# Designing a minibinder for a CBM-cenC domain

The surface this binder covers is a loop rich in proline and tyrosine, together with neighbouring strands and loops that carry acidic side chains. It belongs to a CBM-cenC domain-containing protein from Chloroflexota. All structures and binding outcomes here are predictions from computer models of the complex, not measurements.

Target: MPPRRGGSWDLEEGFFAWQSPHEGFTAFVANGWRPLSKVYDPAAPPRLNENKYPPNIHSGERSQEISFDWRSGEAGILRTVEVVPGHRYVIEAWAKYMPSESGLALYLGLDLGGGDNFAAGSVTWYPWRDMTPNQWVATRETVRARGGRMTILLRTVHPLAADGGNKPGGNTMFDDVSVTDVGP

Starting binder, 68 residues in three helices: MTPEKRKLATKELDELIREFGIKSFNDLPRAVRKGLNQGLSPEEFKSDDPKERELFRRMVEIVEKYRR

Structure prediction before any mutation:
């Protein structure tokens, strides 16, 4: 039996500090995941942090925070998982969308080629299905695996240009991601 | 923390911040939010504002009540 086909991750294995050589900032990212980011304003990049505040956790003791408090850009996390080619998979992820004066956009991304570049044309982006603020909401997609690996990406965006300047955008928490094999 | 205790803690924490005139987590003073995210104890939390210290202490008390 191939025990590592798909999986689920509750972000409880700790967090690590990651320094971006391209953007000059430090991110704290759940172990087993990699950061993604696009910086619109170098003086106000998004922040990635470990969160331990229980109301902002879906399960367990930790969640992944992406903060846009007077900041703009795009940020999130990604993970490549092993899958069985040709099998269908249900991908589910949970988020708590906490806007401030401006809103954020949330996306689930899937790269059926298993790449780790969120800007690649191979990534299909799906807006979060439920954008109810200040509540844990799930998004879900069903896809057929193409190869033996697939990459799951969670991204949140605070556009700088929405008001010709900036406003506090608030925070998004991500938690509890699963990739479930539902057979051929 | 169990899902049931988390729900109760969330309700009490929301009521507490409203007692301080604060509408949501995003409206908390920045130092308080950062300390909560980091899981600081009241002894570790540093602020020159006594209202921030009192709010933080009371919020941590609620969290720890439900962690047991």
């Amino acid at each position: 039996m191939p025990p590592r086909r798909g999986g689920s991750w509750d972000l409880e294995e700790g967090f690590f500090a990651w320094q971006s050589p391209h953007e000059g900032f430090t991110a704290f990212v759940a172990n087993g995941w990699r950061p993604l980011s696009k910086v619109y304003d170098p003086a106000a990049p998004p922040r990635l942090n470990e969160n331990k505040y229980p109301p902002n956790i879906h399960s367990g003791e930790r969640s992944q925070e992406i903060s846009f408090d007077w900041r703009s850009g795009e940020a999130g996390i990604l993970r490549t998982v092993e899958v069985v080619p040709g099998h269908r998979y249900v991908i589910e992820a949970w988020a708590k969308y906490m806007p401030s004066e401006s809103g954020l956009a949330l996306y689930l991304g899937l790269d059926l080629g298993g790449g780790d570049n969120f800007a690649a044309g191979s990534v299909t982006w799906y807006p979060w299905r439920d954008m109810t603020p200040n509540q844990w909401v799930a998004t879900r997609e069903t896809v057929r695996a193409r190869g033996g690996r697939m990459t799951i990406l969670l991204r949140t965006v605070h556009p700088l240009a929405a008001d010709g300047g900036n406003k506090p955008g608030g925070n998004t928490m991500f938690d509890d991601v699963s990739v479930t094999d539902v057979g051929p | 923390m169990t899902p049931e205790k988390r729900k109760l803690a969330t309700k009490e924490l929301d009521e507490l911040i409203r007692e301080f005139g604060i509408k949501s987590f995003n409206d908390l003073p920045r130092a308080v939010r950062k300390g909560l995210n980091q899981g600081l104890s009241p002894e570790e939390f540093k602020s020159d504002d006594p209202k921030e210290r009192e709010l933080f202490r009371r919020m941590v008390e609620i969290v720890e009540k439900y962690r047991r």

Each trial makes replacements in the template, the best design so far, and is compared with it. Replacements always refer to the binder.

## Trial 1

Q: Does R33K+L36M improve predicted recognition of the target?

A: No, it worsens. In helix 2, K33 keeps the salt bridge to target D69, and M36 still lies against target Y53. The contacts do not explain the loss, and neither replacement can be blamed individually.

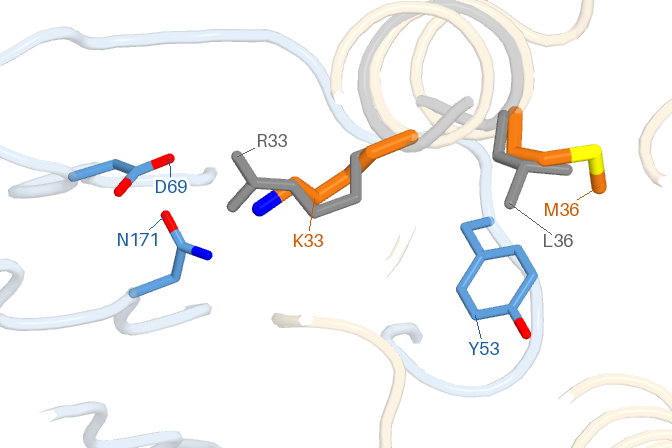
R33K+L36M near target Y53, D69 and N171, with old side chains gray, new ones orange and target residues blue. Here and below, any dashes link polar atoms that lie close in one sampled model; the text counts only contacts that most of the models share.

## Trial 2

Q: Is the N37D variant predicted to bind more tightly or more loosely than the template?

A: More loosely. Residue 37, in helix 2, keeps its backbone hydrogen bond with target K52. However, the hydrogen bond to target E65 gives way to two neighbouring negative charges, which probably repel.

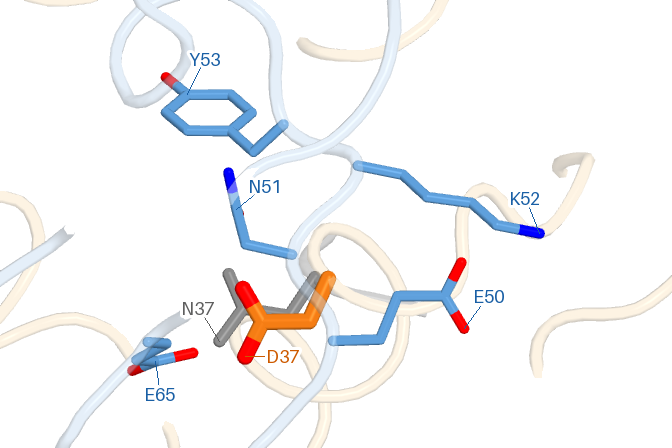
N37D with target K52, Y53 and E65.

## Trial 3

Q: Does F25I raise, lower or preserve predicted binding?

A: It lowers it sharply. Binder F25 sits in a loop and rests against target Y53, whereas the isoleucine variant has no reliable modelled placement. A shorter, branched side chain may be a poor substitute for a flat aromatic ring.

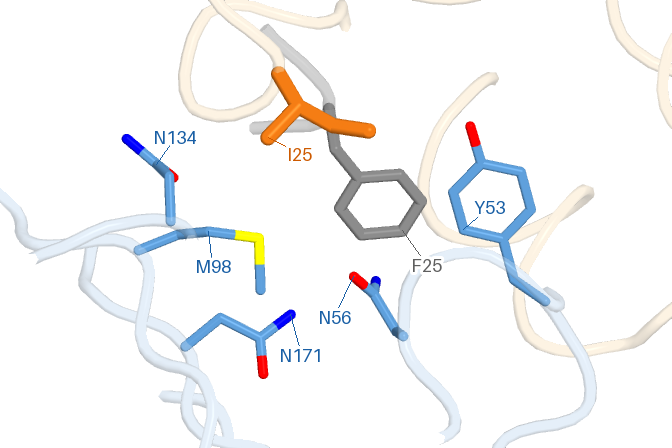
F25I with target Y53, M98 and N171.

## Trial 4

Q: Does M1L+R67G leave predicted binding unchanged?

A: No, it falls steeply. Binder M1 touches target P54 and makes a backbone hydrogen bond to target E61, while L1 only grazes them. In helix 3, glycine removes R67's salt bridge to E61, and elsewhere binder R30 comes near the likewise positive target R47. Losing the hold on E61 is a plausible cause, though the replacements are not tested separately.

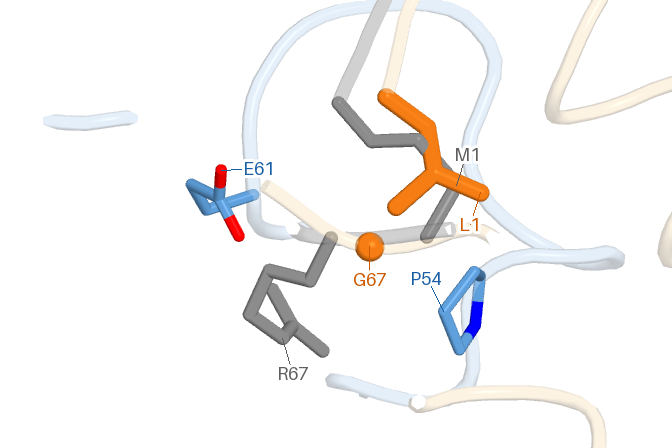
M1L+R67G with target P54 and E61.

## Trial 5

Q: What is the predicted binding consequence of L36Y?

A: Greatly reduced binding. Tyrosine extends leucine's contact with target Y53 to K52 and P54. But binder N37 loses its hydrogen bonds to target K52 and E65, and binder R30 approaches target R47. The bulky ring seems to shift the interface, so extra contact comes at the expense of well-placed bonds.

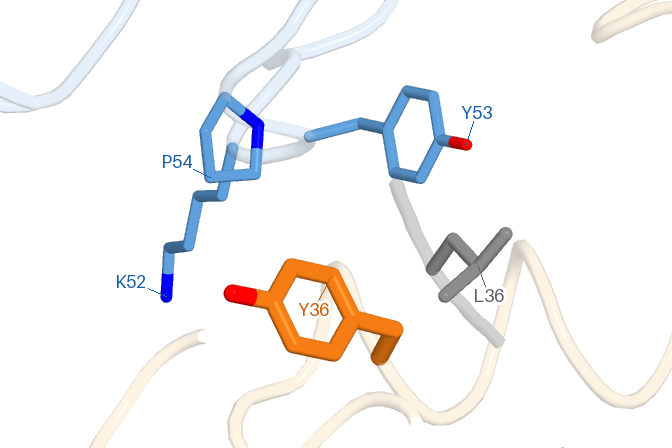
L36Y with target K52, Y53 and P54.

## Trial 6

Q: Does R30L+N37R confer better predicted recognition?

A: Yes, recognition improves, and this variant becomes the template. In helix 2, L30 gives up the salt bridge to target D69 and has no lasting target contact. R37 keeps the backbone bond to target K52 and lies along target E65, forming a salt bridge where asparagine offered a hydrogen bond. Charge pairing is a plausible benefit, but this trial alone cannot assign credit.

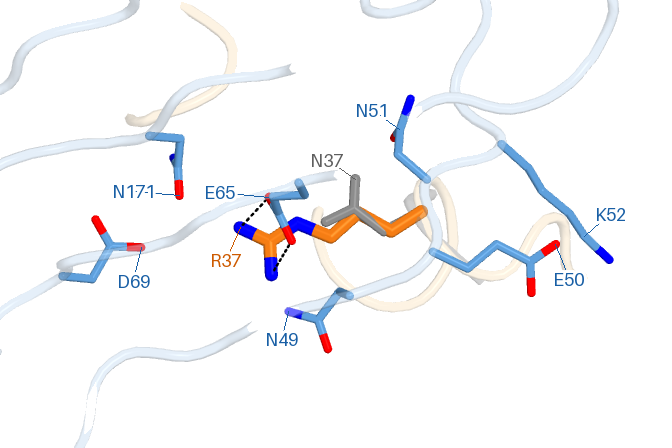
N37R with target N49, E50, K52 and E65.

## Trial 7

Q: Is the R37F variant expected to be a tighter or a looser binder?

A: Much looser. Phenylalanine keeps the backbone bond and touches target E65 and M173, but cannot form a salt bridge. Farther away, binder M1 loses its bond to target E61, and binder R6 moves off target P54 and I57. A nonpolar ring apparently suits this acidic spot poorly and disturbs the wider fit.

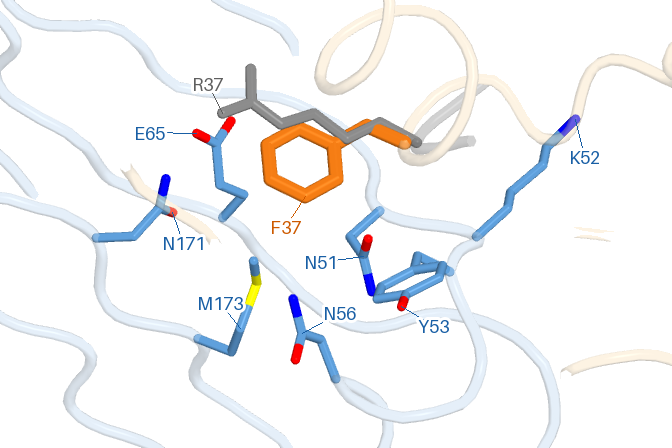
R37F with target K52, E65 and M173.

## Trial 8

Q: Does Q38D raise, lower or preserve computed binding?

A: It roughly preserves it, and the template stays. Both side chains at this helix 2 position only brush target K52, probably too lightly for the new negative charge to matter.

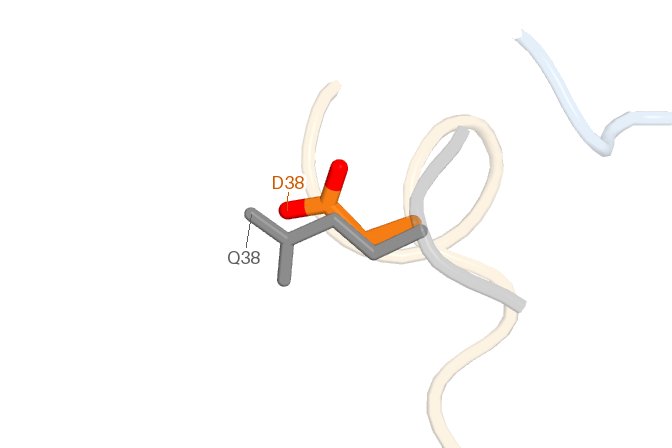
Q38D, with no target residue near enough to be drawn.

## Trial 9

Q: Does R37N+K51E leave predicted binding unchanged?

A: No, it goes down. N37 trades the salt bridge with target E65 for a hydrogen bond. Binder position 51, in helix 3, makes no persistent target contact as either lysine or glutamate. The lost bridge is the likelier cause.

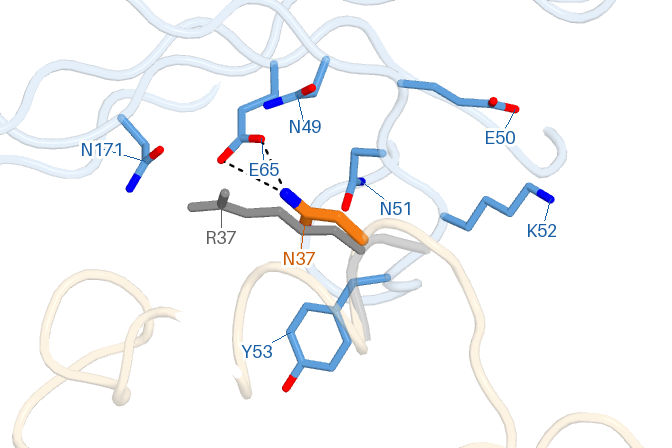
R37N with target N49, E50, K52 and E65.

## Trial 10

Q: What does R37N alone do to predicted binding?

A: It reduces it. The salt bridge to target E65 again becomes a hydrogen bond, and binder R33 also loses its bridge to target D69. With L30 held constant, this isolates arginine's advantage over asparagine. Together with the aspartate and phenylalanine results, it suggests that position 37 benefits from positive charge.

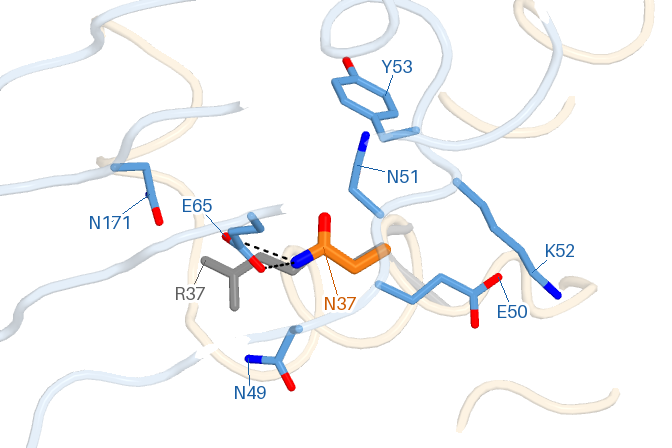
R37N on its own, with target N49, E50, K52 and E65.

## Trial 11

Q: Does N26V improve modelled recognition of the target?

A: Yes, and this variant becomes the template. In the binder's loop, N26 hydrogen-bonds to target N171 and the backbone of M98 and P99. Valine instead nestles against target M98, S100, G170 and N171, while binder R37 gains a hydrogen bond to target N49 and contact with E50. Polar groups must shed water to bond at an interface, so a snug nonpolar fit may be worth more here.

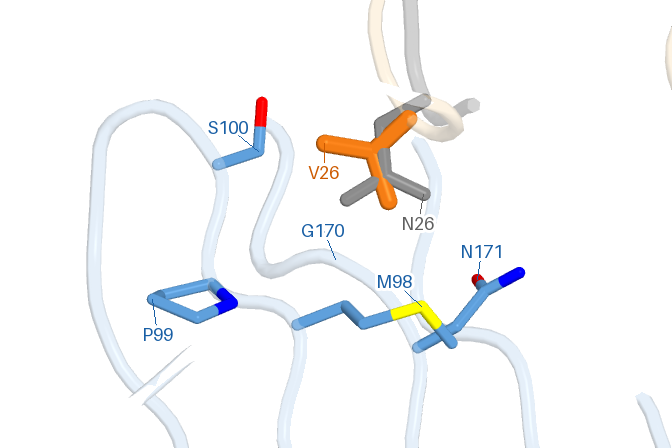
N26V with target M98, P99, S100, G170 and N171.

## Trial 12

Q: Is the R33E variant predicted to be tighter or looser than the template?

A: Far looser. The charge reversal removes the salt bridge to target D69 and puts a carboxylate near target E65. Exchanging attraction for repulsion probably outweighs binder V26's new contact with target P99.

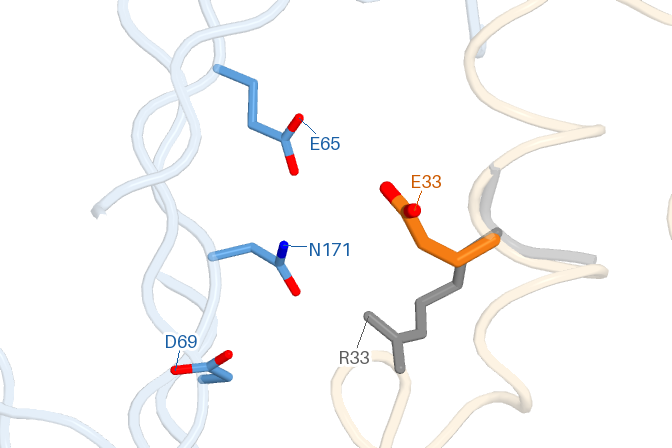
R33E with target E65, D69 and N171.

## Trial 13

Q: Does L13F raise, lower or preserve expected binding?

A: It lowers it greatly. Both side chains reach from helix 1 to target Y53 and P55, so the contacts offer no explanation. The larger ring might crowd the interface or the binder's own core.

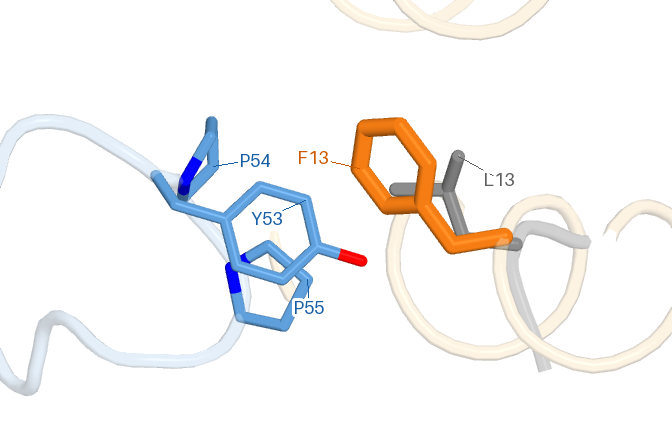
L13F with target Y53, P54 and P55.

## Trial 14

Q: Does V26L+Q38K leave predicted binding unchanged?

A: Yes, essentially, so neither is carried forward. L26 still meets target M98, S100 and N171 but no longer G170, and binder R37 loses contact with target E50. K38, like glutamine, only skims target K52. Both positions appear to allow some variation.

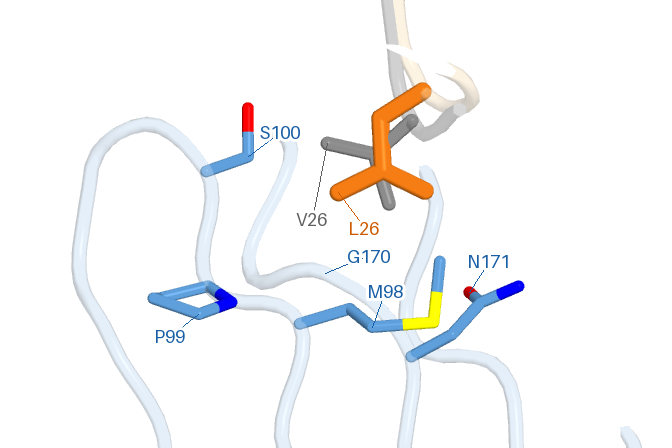
V26L with target M98, S100, G170 and N171.

## Trial 15

Q: What is the predicted binding consequence of Q38Y+M59Y?

A: Severely reduced binding. In the template, M59 of helix 3 rests against target Y53, and Q38 is peripheral. The variant cannot be placed reliably, so its contacts are unknown. Crowding at 59 is plausible, since 38 tolerates other changes, but neither tyrosine is tested alone.

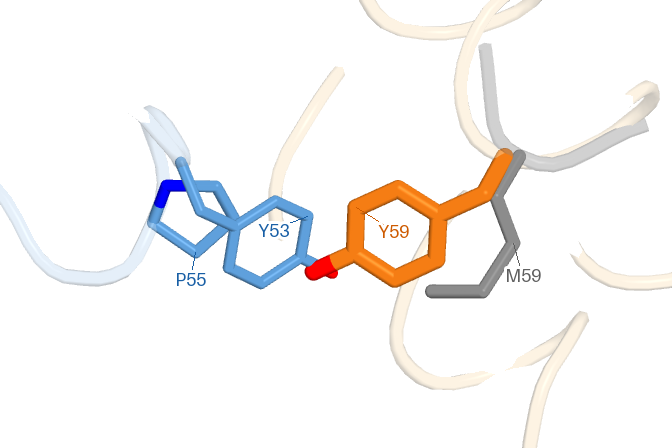
M59Y near target Y53 and P55, with the variant laid onto the template's pose.

## Trial 16

Q: Does F25Y confer improved predicted recognition?

A: No, it is about the same, and the template stays. Tyrosine retains phenylalanine's contacts with target Y53 and M98. Set beside the isoleucine result, this suggests that the ring matters and the added hydroxyl makes little difference.

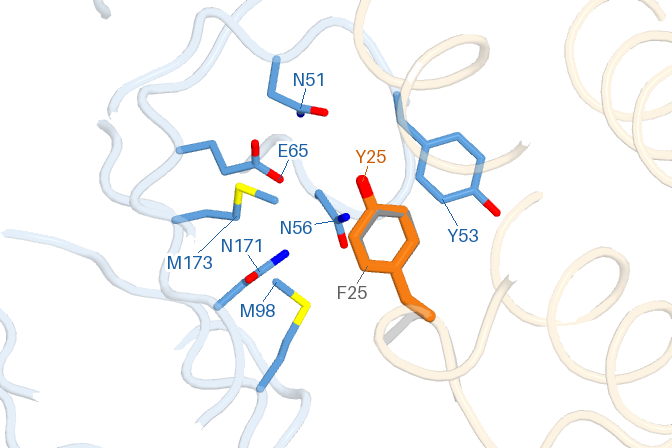
F25Y with target Y53, M98 and N171.

## The resulting design

The best design is the template from trial 11, carrying N26V+R30L+N37R. It is predicted to bind better than the start, with a confidently modelled interface.

Final binder: MTPEKRKLATKELDELIREFGIKSFVDLPLAVRKGLRQGLSPEEFKSDDPKERELFRRMVEIVEKYRR

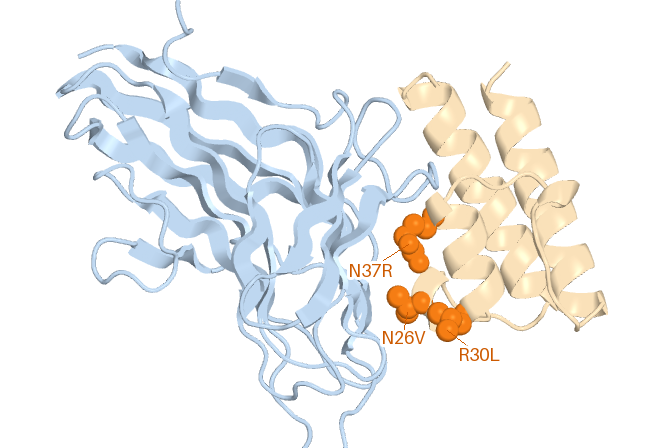
The whole final complex, with the target pale blue, the binder pale orange and side chains that differ from the start as orange spheres.

## What this target wants

The predictions favor closely fitted nonpolar side chains around target Y53, P54 and P55. Binder L13, F25, L36 and M59 surround Y53, while M1, R6, T10 and V63 help cover the prolines. Position 25 does best with an aromatic ring, either phenylalanine or tyrosine. At 26, facing target M98 and N171, they favor valine over asparagine, and leucine appears tolerable.

They also favor positive partners for the target's acids: binder R37 for E65, R33 for D69 and, less certainly, R67 for E61. Binder position 38 accepts either charge, and the separate value of L30 is unknown.

The changes to avoid are acids at 33 or 37, phenylalanine at 37, isoleucine at 25, and aromatic rings in place of L13 or L36. M1L+R67G, R33K+L36M and Q38Y+M59Y are also disfavored, though only as pairs.